Student: The target is histidine triad nucleotide-binding protein: MASIFTKIISREIPAEIVYETDNLIAIKDINPKAKTHILIIPKKEIETINDLETEDREVLADLFFAAKKIASDLGISEGYKLQFNVGEKGGQEVFHIHLHLLSNI

The starting antibody Fv is: VH: EVQLVQSGAEVKKPGESLKISCKGSGYTFTNYAIGWVRQMPGKGLEWMGIIYLALDYIRYSPSFQGQVTISADKSITTAYLQWSSLKASDTAMYYCARRTVRKDRALDHWGQGTLVTVSS VL: DIVMTQTPLSSPVTLGQPASISCRSSQSLVDDIGDTYLYWLQQRPGQPPRLLIYEVSNRASGVPDRFSGSGAGTDFTLKISRVEAEDVGVYYCMQNLDVYITFGGGTKVEIK

Modelled complex:
């Protein structure tokens, strides 16, 4: 089933795009929890971190390198938080993995 | 059709303020950044700075930090370059360019330029 | 600052002959994941700059295939295989590795 993030990737639903590659998209969170709150989302639909397989190593690498590049572009390299919410009990609301980039700098 | 349309030429005196504009159309304005480039008469290109429109983040070239103000009004899809007190050395052509949010970071479209002349 | 040095400063060329422009950067333009941030711009007389080449060798939309880019690391080349009258202008290399873009000094291509 296509997630809301899959619809954003296809441009069916608008979002404020910060960064994009062939394999991922980074968007501004519409309900930010910090001065900077960006969601970095793989285009491959993986529901939770628990669903990762060995072949997904590059997906994870891509997310973290994208976070590093975005932070550098924005001038926040000296302080940001990266987090996943995993599963409903871990606060995950969209079952398409996404890396949160948060900073108050 | 993607377009960046800049405000018209300006003739000013030293000490006056000025705000020039760059209006984007034909694309989703907030999904790109807008950079500003100076070209002094007969000279090459100089990077002034950039505004990341999704986040309202602004990064100035060190040479232009404190010399100009970059801003935008998303509601009318317009970016601005502004001086509080012009100098004769500000006489130049000023271009806006949009930067893709794709990893290539290309300046894929440019405005037509705004000529600013500052003389007594 | 990454210094971009272009040669030659002026390239007079006979119509239909090739032109070659060199650009050297003071440091590598390759990022952590292997992408290279070298670009070529064309500025025709009285016109704004226009993107020709991005990421060393990729032609921008609408750019004729007589334009080609090559190079690696710190040494890059723009070639025009057969110069046409519309190719007259100044060509700039540009780097966008980090936040602070820098440009080469420009190379004027003209018909002799």
């Amino acid at each position: 089933m296509a997630s809301i993030f899959t619809k954003i990737i296809s441009r069916e639903i608008p979002a404020e795009i910060v960064y994009e590659t062939d394999n991922l998209i980074a968007i501004k969170d519409i309900n930010p929890k910090a001065k900077t709150h960006i969601l970095i989302i793989p285009k491959k639909e993986i529901e939770t971190i628990n669903d990762l397989e060995t072949e997904d190593r590059e997906v994870l690498a891509d997310l973290f390198f994208a976070a590093k590049k975005i932070a550098s572009d924005l001038g926040i390299s000296e302080g940001y938080k990266l987090q996943f919410n995993v599963g409903e009990k871990g606060g995950q609301e969209v079952f398409h993995i996404h890396l949160h980039l948060l900073s108050n700098i | 059709e993607v377009q960046l349309v800049q405000s018209g030429a300006e003739v000013k005196k030293p000490g006056e303020s000025l705000k020039i504009s760059c209006k984007g159309s034909g694309y989703t304005f907030t999904n790109y950044a807008i950079g500003w480039v100076r070209q002094m008469p007969g000279k090459g290109l100089e990077w002034m700075g950039i505004i990341y429109l999704a986040l309202d983040y602004i990064r100035y070239s060190p040479s232009f930090q404190g010399q100009v103000t970059i801003s935008a009004d998303k509601s009318i899809t317009t970016a601005y370059l502004q001086w509080s007190s012009l100098k004769a050395s500000d006489t130049a052509m000023y271009y806006c360019a949009r930067r893709t949010v794709r990893k290539d970071r290309a300046l894929d479209h440019w405005g037509q330029g705004t000529l600013v002349t500052v003389s007594s | 600052d990454i210094v971009m040095t272009q040669t030659p400063l002026s390239s007079p060329v006979t119509l239909g002959q090739p032109a070659s422009i060199s650009c050297r950067s003071s440091q590598s333009l390759v990022d952590d994941i292997g992408d290279t941030y070298l670009y070529w711009l064309q500025q025709r007389p009285g016109q704004p700059p226009r993107l020709l080449i991005y990421e060393v060798s990729n032609r921008a939309s609408g750019v004729p295939d007589r334009f080609s880019g090559s190079g690696a690391g710190t040494d890059f080349t723009l070639k025009i295989s057969r110069v046409e009258a519309e190719d007259v202008g100044v060509y700039y290399c540009m780097q966008n590795l980090d936040v602070y873009i820098t440009f080469g000094g420009g190379t004027k291509v003209e018909i002799k």

Tutor: All structures and binding effects here are computed, and would need confirming by experiment.

Student: Numbering each chain sequentially, I mark heavy and light residues H: and L: and leave target residues unprefixed. L:Y37 hydrogen-bonds to K69. Does L:Y37->D cost any binding?

Tutor: Yes, predicted binding falls. The aspartate hardly reaches K69, so it is probably too short to exploit its opposite charge.

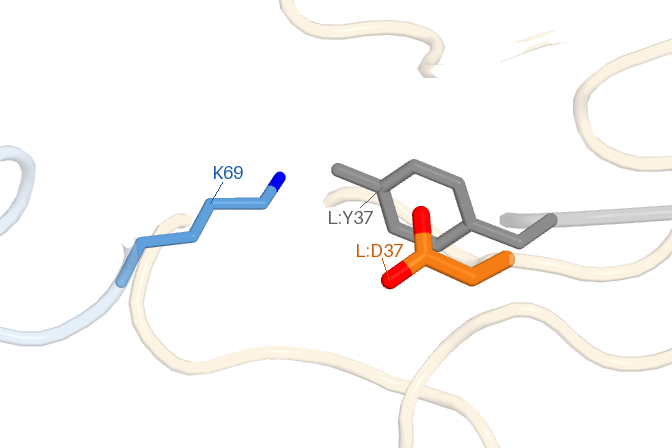
L:Y37->D near K69, with the old side chain gray, the new one orange and the target blue. The close-ups each come from a single predicted structure, whose polar contacts are dashed; the text goes by what most predictions agree on, which may be fewer bonds.

Student: H:N31 and H:V101 touch I17, H:V101 and H:K103 make backbone hydrogen bonds with E20, and H:R105 salt-bridges D73. How do H:N31->F, H:V101->F, H:K103->H and H:R105->H rate together?

Tutor: They hurt predicted binding badly. No reliable pose emerges, so contacts cannot tell us which substitution is responsible.

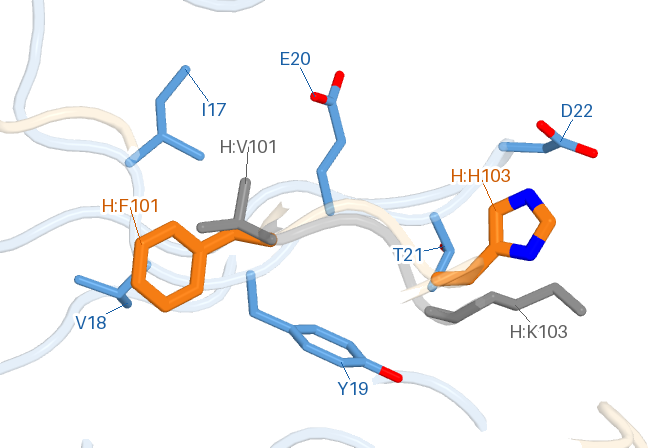
H:V101->F and H:K103->H beside target residues I17 to D22.

Student: H:L55 nestles against V18, K28, I38 and L74, H:V101 and H:K103 line I17 to T21, and L:D32 pairs with K68. Is combining H:L55->I, H:V101->W, H:K103->F and L:D32->Q better or worse than the reference, our best design so far?

Tutor: Far worse in the predictions, again with an uncertain pose. Both combinations put rings at H:101 and H:103, which might crowd that strand, but neither isolates the cause.

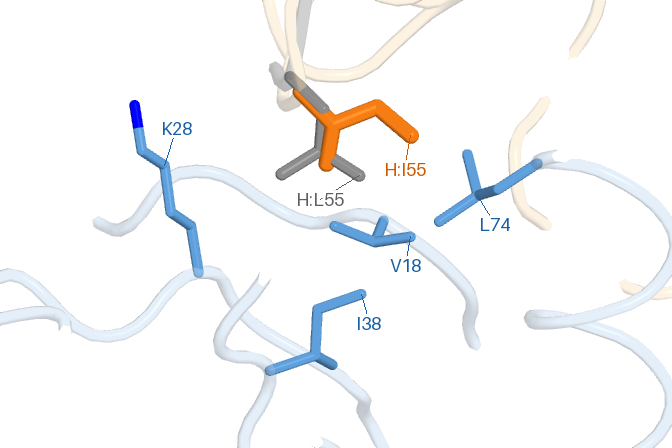
H:L55->I laid onto the earlier pose, with V18, K28, I38 and L74.

Student: H:Y57 hydrogen-bonds to T36 and rests on L74. Does H:Y57->F cost anything?

Tutor: Yes, modelled binding weakens. Phenylalanine still meets L74 but cannot bond to T36, and H:Y52 loses its packing against D73. Keeping the bulky ring without its hydroxyl seems a poor trade.

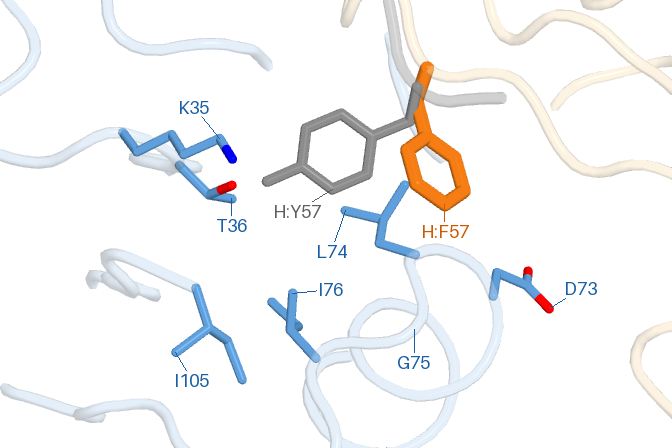
H:Y57->F with nearby residues including T36 and L74.

Student: Rate H:R105->Q, which replaces an arginine paired with D73.

Tutor: It hurts predicted binding. Glutamine hydrogen-bonds to K69 instead, while L:D31 and L:Y37 lose their bonds to that lysine. The positive charge probably suits D73 and leaves K69 to the light chain.

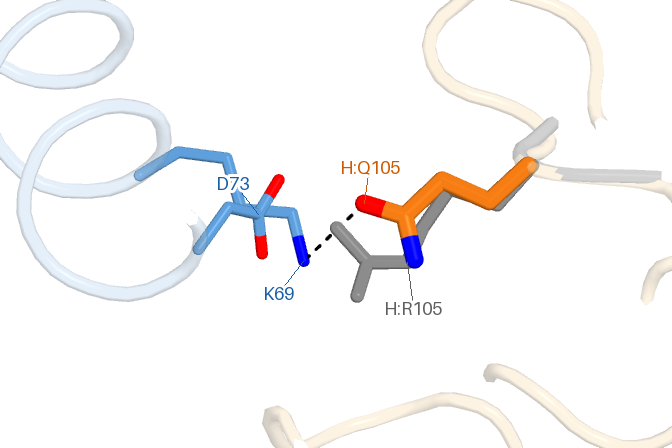
H:R105->Q with K69 and D73.

Student: H:Y52 lies against D73 and L74. Is H:Y52->R better, worse or the same?

Tutor: Worse, as computed. Arginine salt-bridges D73, bonds to the V18 backbone and still touches L74, while H:R59 trades backbone bonds at S72 and D73 for L74. Burying another charge may cost more than the new bonds return.

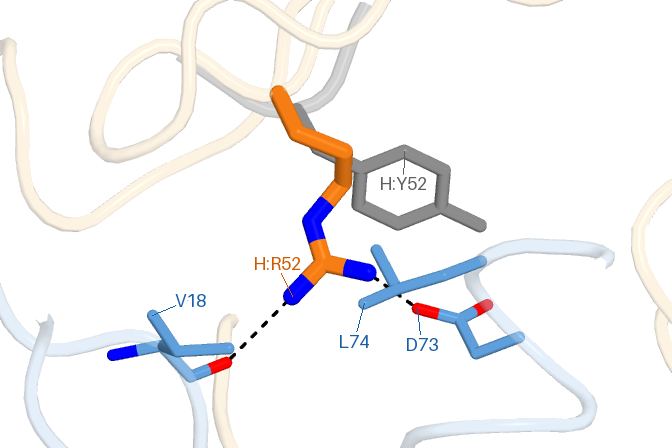
H:Y52->R with V18, D73 and L74.

Student: Back to the tyrosine contacting T36 and L74: does H:Y57->L cost binding?

Tutor: No, predicted binding improves, making this the reference. Leucine keeps the L74 contact, H:A54 meets E16, and H:R59 shifts to the L74 backbone, though H:K103 loses its E20 bond. The T36 bond is thus dispensable, and leucine may fit this hydrophobic spot better than a ring.

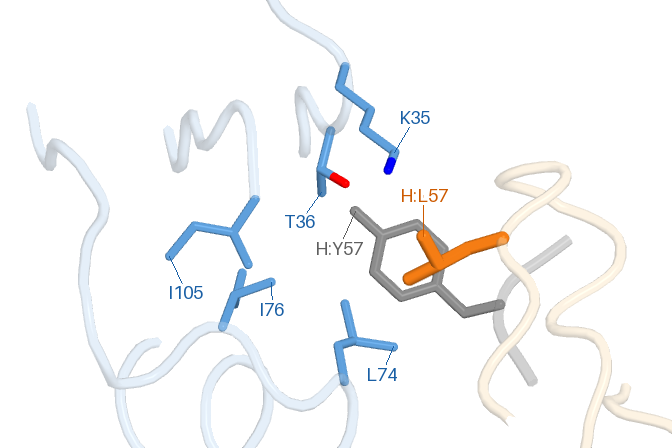
H:Y57->L with K35, T36, L74, I76 and I105.

Student: L:L97 only grazes S72. Does L:L97->I help or hurt?

Tutor: It is roughly neutral in the predictions, so leucine stays. Isoleucine is just as peripheral, which probably explains it.

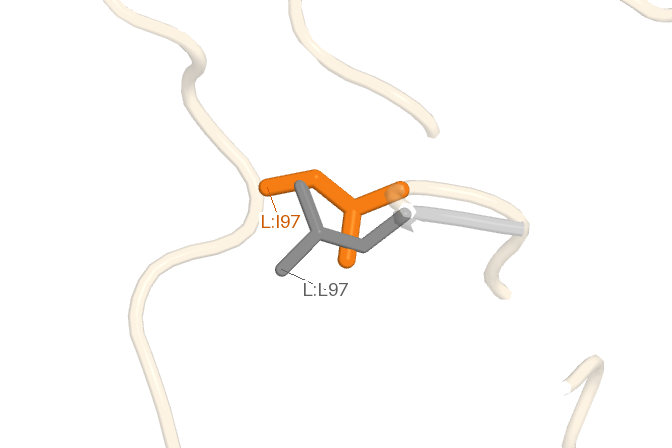
L:L97->I, with no target residue close enough to draw.

Student: H:L57 touches L74, H:R59 bonds to the L74 and I105 backbones, L:I33 contacts F65 and K69, and L:D35 pairs with K69. How does a variant with H:L57->V, H:R59->K, L:I33->V and L:D35->G compare?

Tutor: It is predicted to bind far worse. L:V33 retains F65, but H:V57 scarcely reaches L74, H:K59 lacks the backbone bonds, and glycine gives up the salt bridge. Any of these losses could contribute.

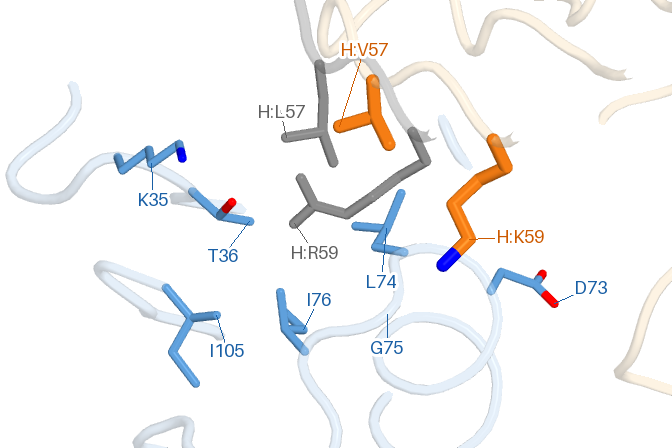
H:R59->K and H:L57->V with nearby residues including D73, L74, G75 and I105.

Student: Is there a cost to changing only that backbone-bonding arginine, with H:R59->T?

Tutor: Yes, a large predicted one. Threonine makes neither bond, H:R105 loses some contact with K69 and D73, and L:V99 leaves L74. Arginine's reach and hydrogen-bond donors likely anchor this region.

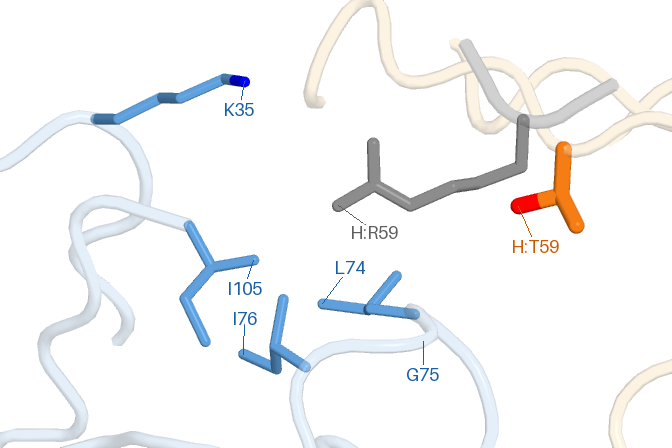
H:R59->T with K35, L74, G75, I76 and I105.

Student: L:I33 sits against F65 and K69. How would you rate L:I33->E?

Tutor: It helps modelled binding and joins the reference. Glutamate still rests on F65 and adds a salt bridge to K69, apparently satisfying the ring with its carbon stem and the lysine with its charged tip.

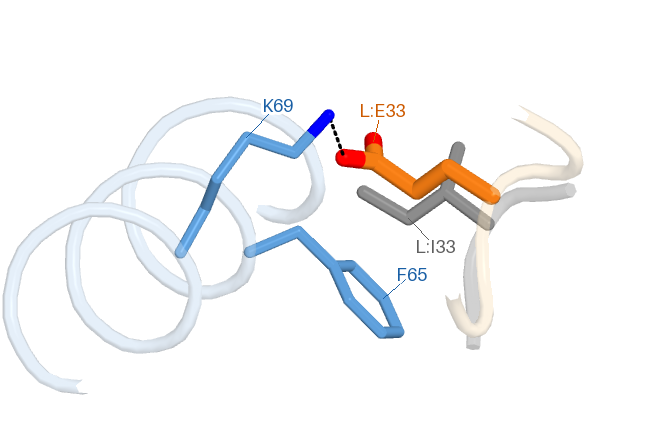
L:I33->E with F65 and K69.

Student: H:Y52 now bonds to the D73 backbone while covering D73 and L74. Is H:Y52->W better, worse or the same?

Tutor: About the same by prediction, so the reference stands. Tryptophan covers both residues without the hydrogen bond; its broader ring may compensate.

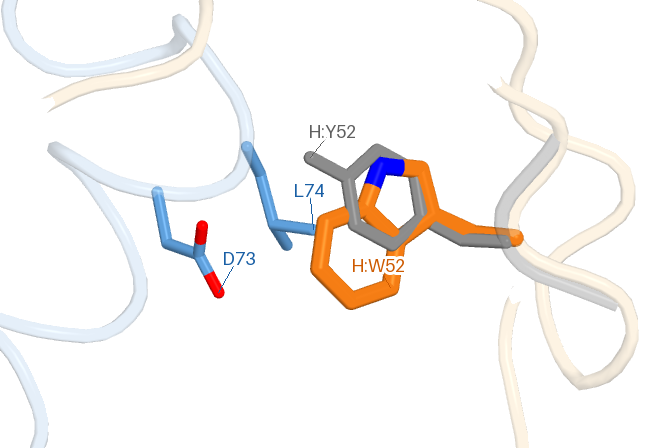
H:Y52->W with D73 and L74.

Student: H:K103 touches Y19, while H:L53 and L:N96 have no stable target contacts. Does combining H:Y52->W with H:L53->P, H:K103->R and L:N96->H cost anything?

Tutor: No, computed binding gains, and all four enter the reference. H:W52 covers D73 and L74, H:R103 spans Y19 and T21 despite nearing the positive K69, and H:V101 picks up Y19. H:P53 makes no lasting contact, and L:H96 only brushes D73. Wider strand contact or a stiffer loop might help, but no single substitution can take the credit.

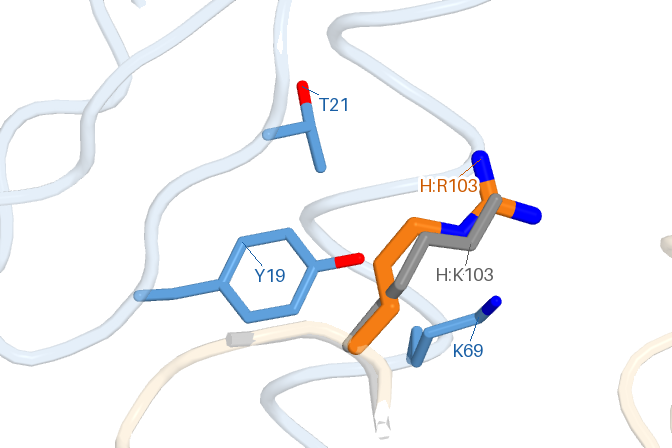
H:K103->R with Y19, T21 and K69.

Student: L:V99 leans on L74 and G75. Rate L:V99->Y.

Tutor: Neutral in the predictions, so it is not kept. Tyrosine retains only G75, suggesting that this position's L74 contact matters little.

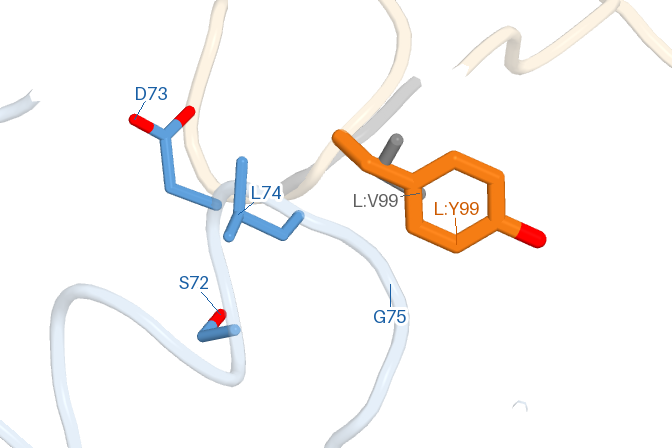
L:V99->Y beside S72, D73, L74 and G75.

Student: And is L:V99->H better or worse than that valine on L74 and G75?

Tutor: Expected binding is about the same, and valine stays. Histidine also keeps only G75, so this position seems tolerant.

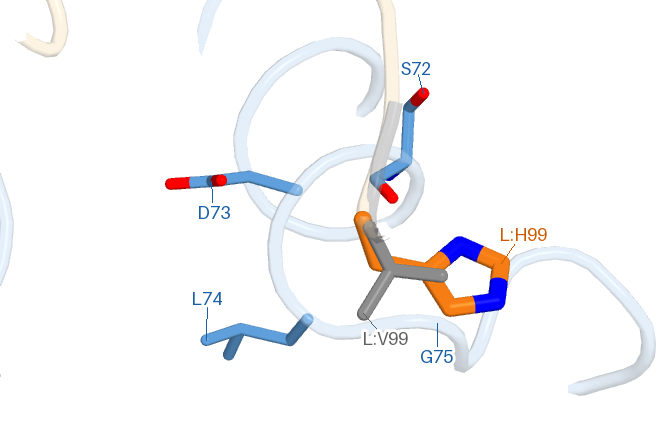
L:V99->H beside S72, D73, L74 and G75.

Student: Which design is best overall?

Tutor: The one carrying H:Y52->W, H:L53->P, H:Y57->L, H:K103->R, L:I33->E and L:N96->H. It has a confidently modelled interface and is predicted to bind far better than the start: VH: EVQLVQSGAEVKKPGESLKISCKGSGYTFTNYAIGWVRQMPGKGLEWMGIIWPALDLIRYSPSFQGQVTISADKSITTAYLQWSSLKASDTAMYYCARRTVRRDRALDHWGQGTLVTVSS VL: DIVMTQTPLSSPVTLGQPASISCRSSQSLVDDEGDTYLYWLQQRPGQPPRLLIYEVSNRASGVPDRFSGSGAGTDFTLKISRVEAEDVGVYYCMQHLDVYITFGGGTKVEIK

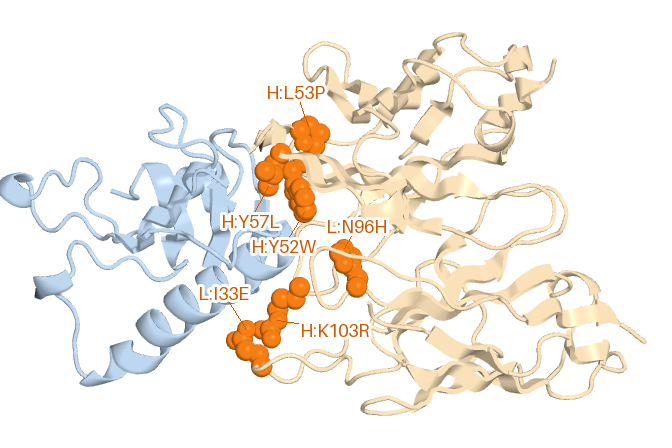
The final complex, with the target pale blue, the binder pale orange and changed side chains as orange spheres.

Student: What does this target want from a binder?

Tutor: The predictions favor hydrophobic cover around L74, from leucines at H:55 and H:57 and an aromatic at H:52. They favor arginine at H:59 for backbone bonds and at H:105 for D73, which H:R99 also salt-bridges. Around K68 and K69 they favor L:Y37 and acids that can reach, notably L:E33 alongside L:D31, L:D32 and L:D35. H:N31, H:V101 and H:R103 follow I17 to T21, though these, like H:L55, H:R99 and those aspartates, are never tested singly.

They argue against shortening H:R59, neutralizing H:R105, or placing arginine at H:52, phenylalanine at H:57 or aspartate at L:37. More tentatively, they disfavor rings at H:101 and H:103.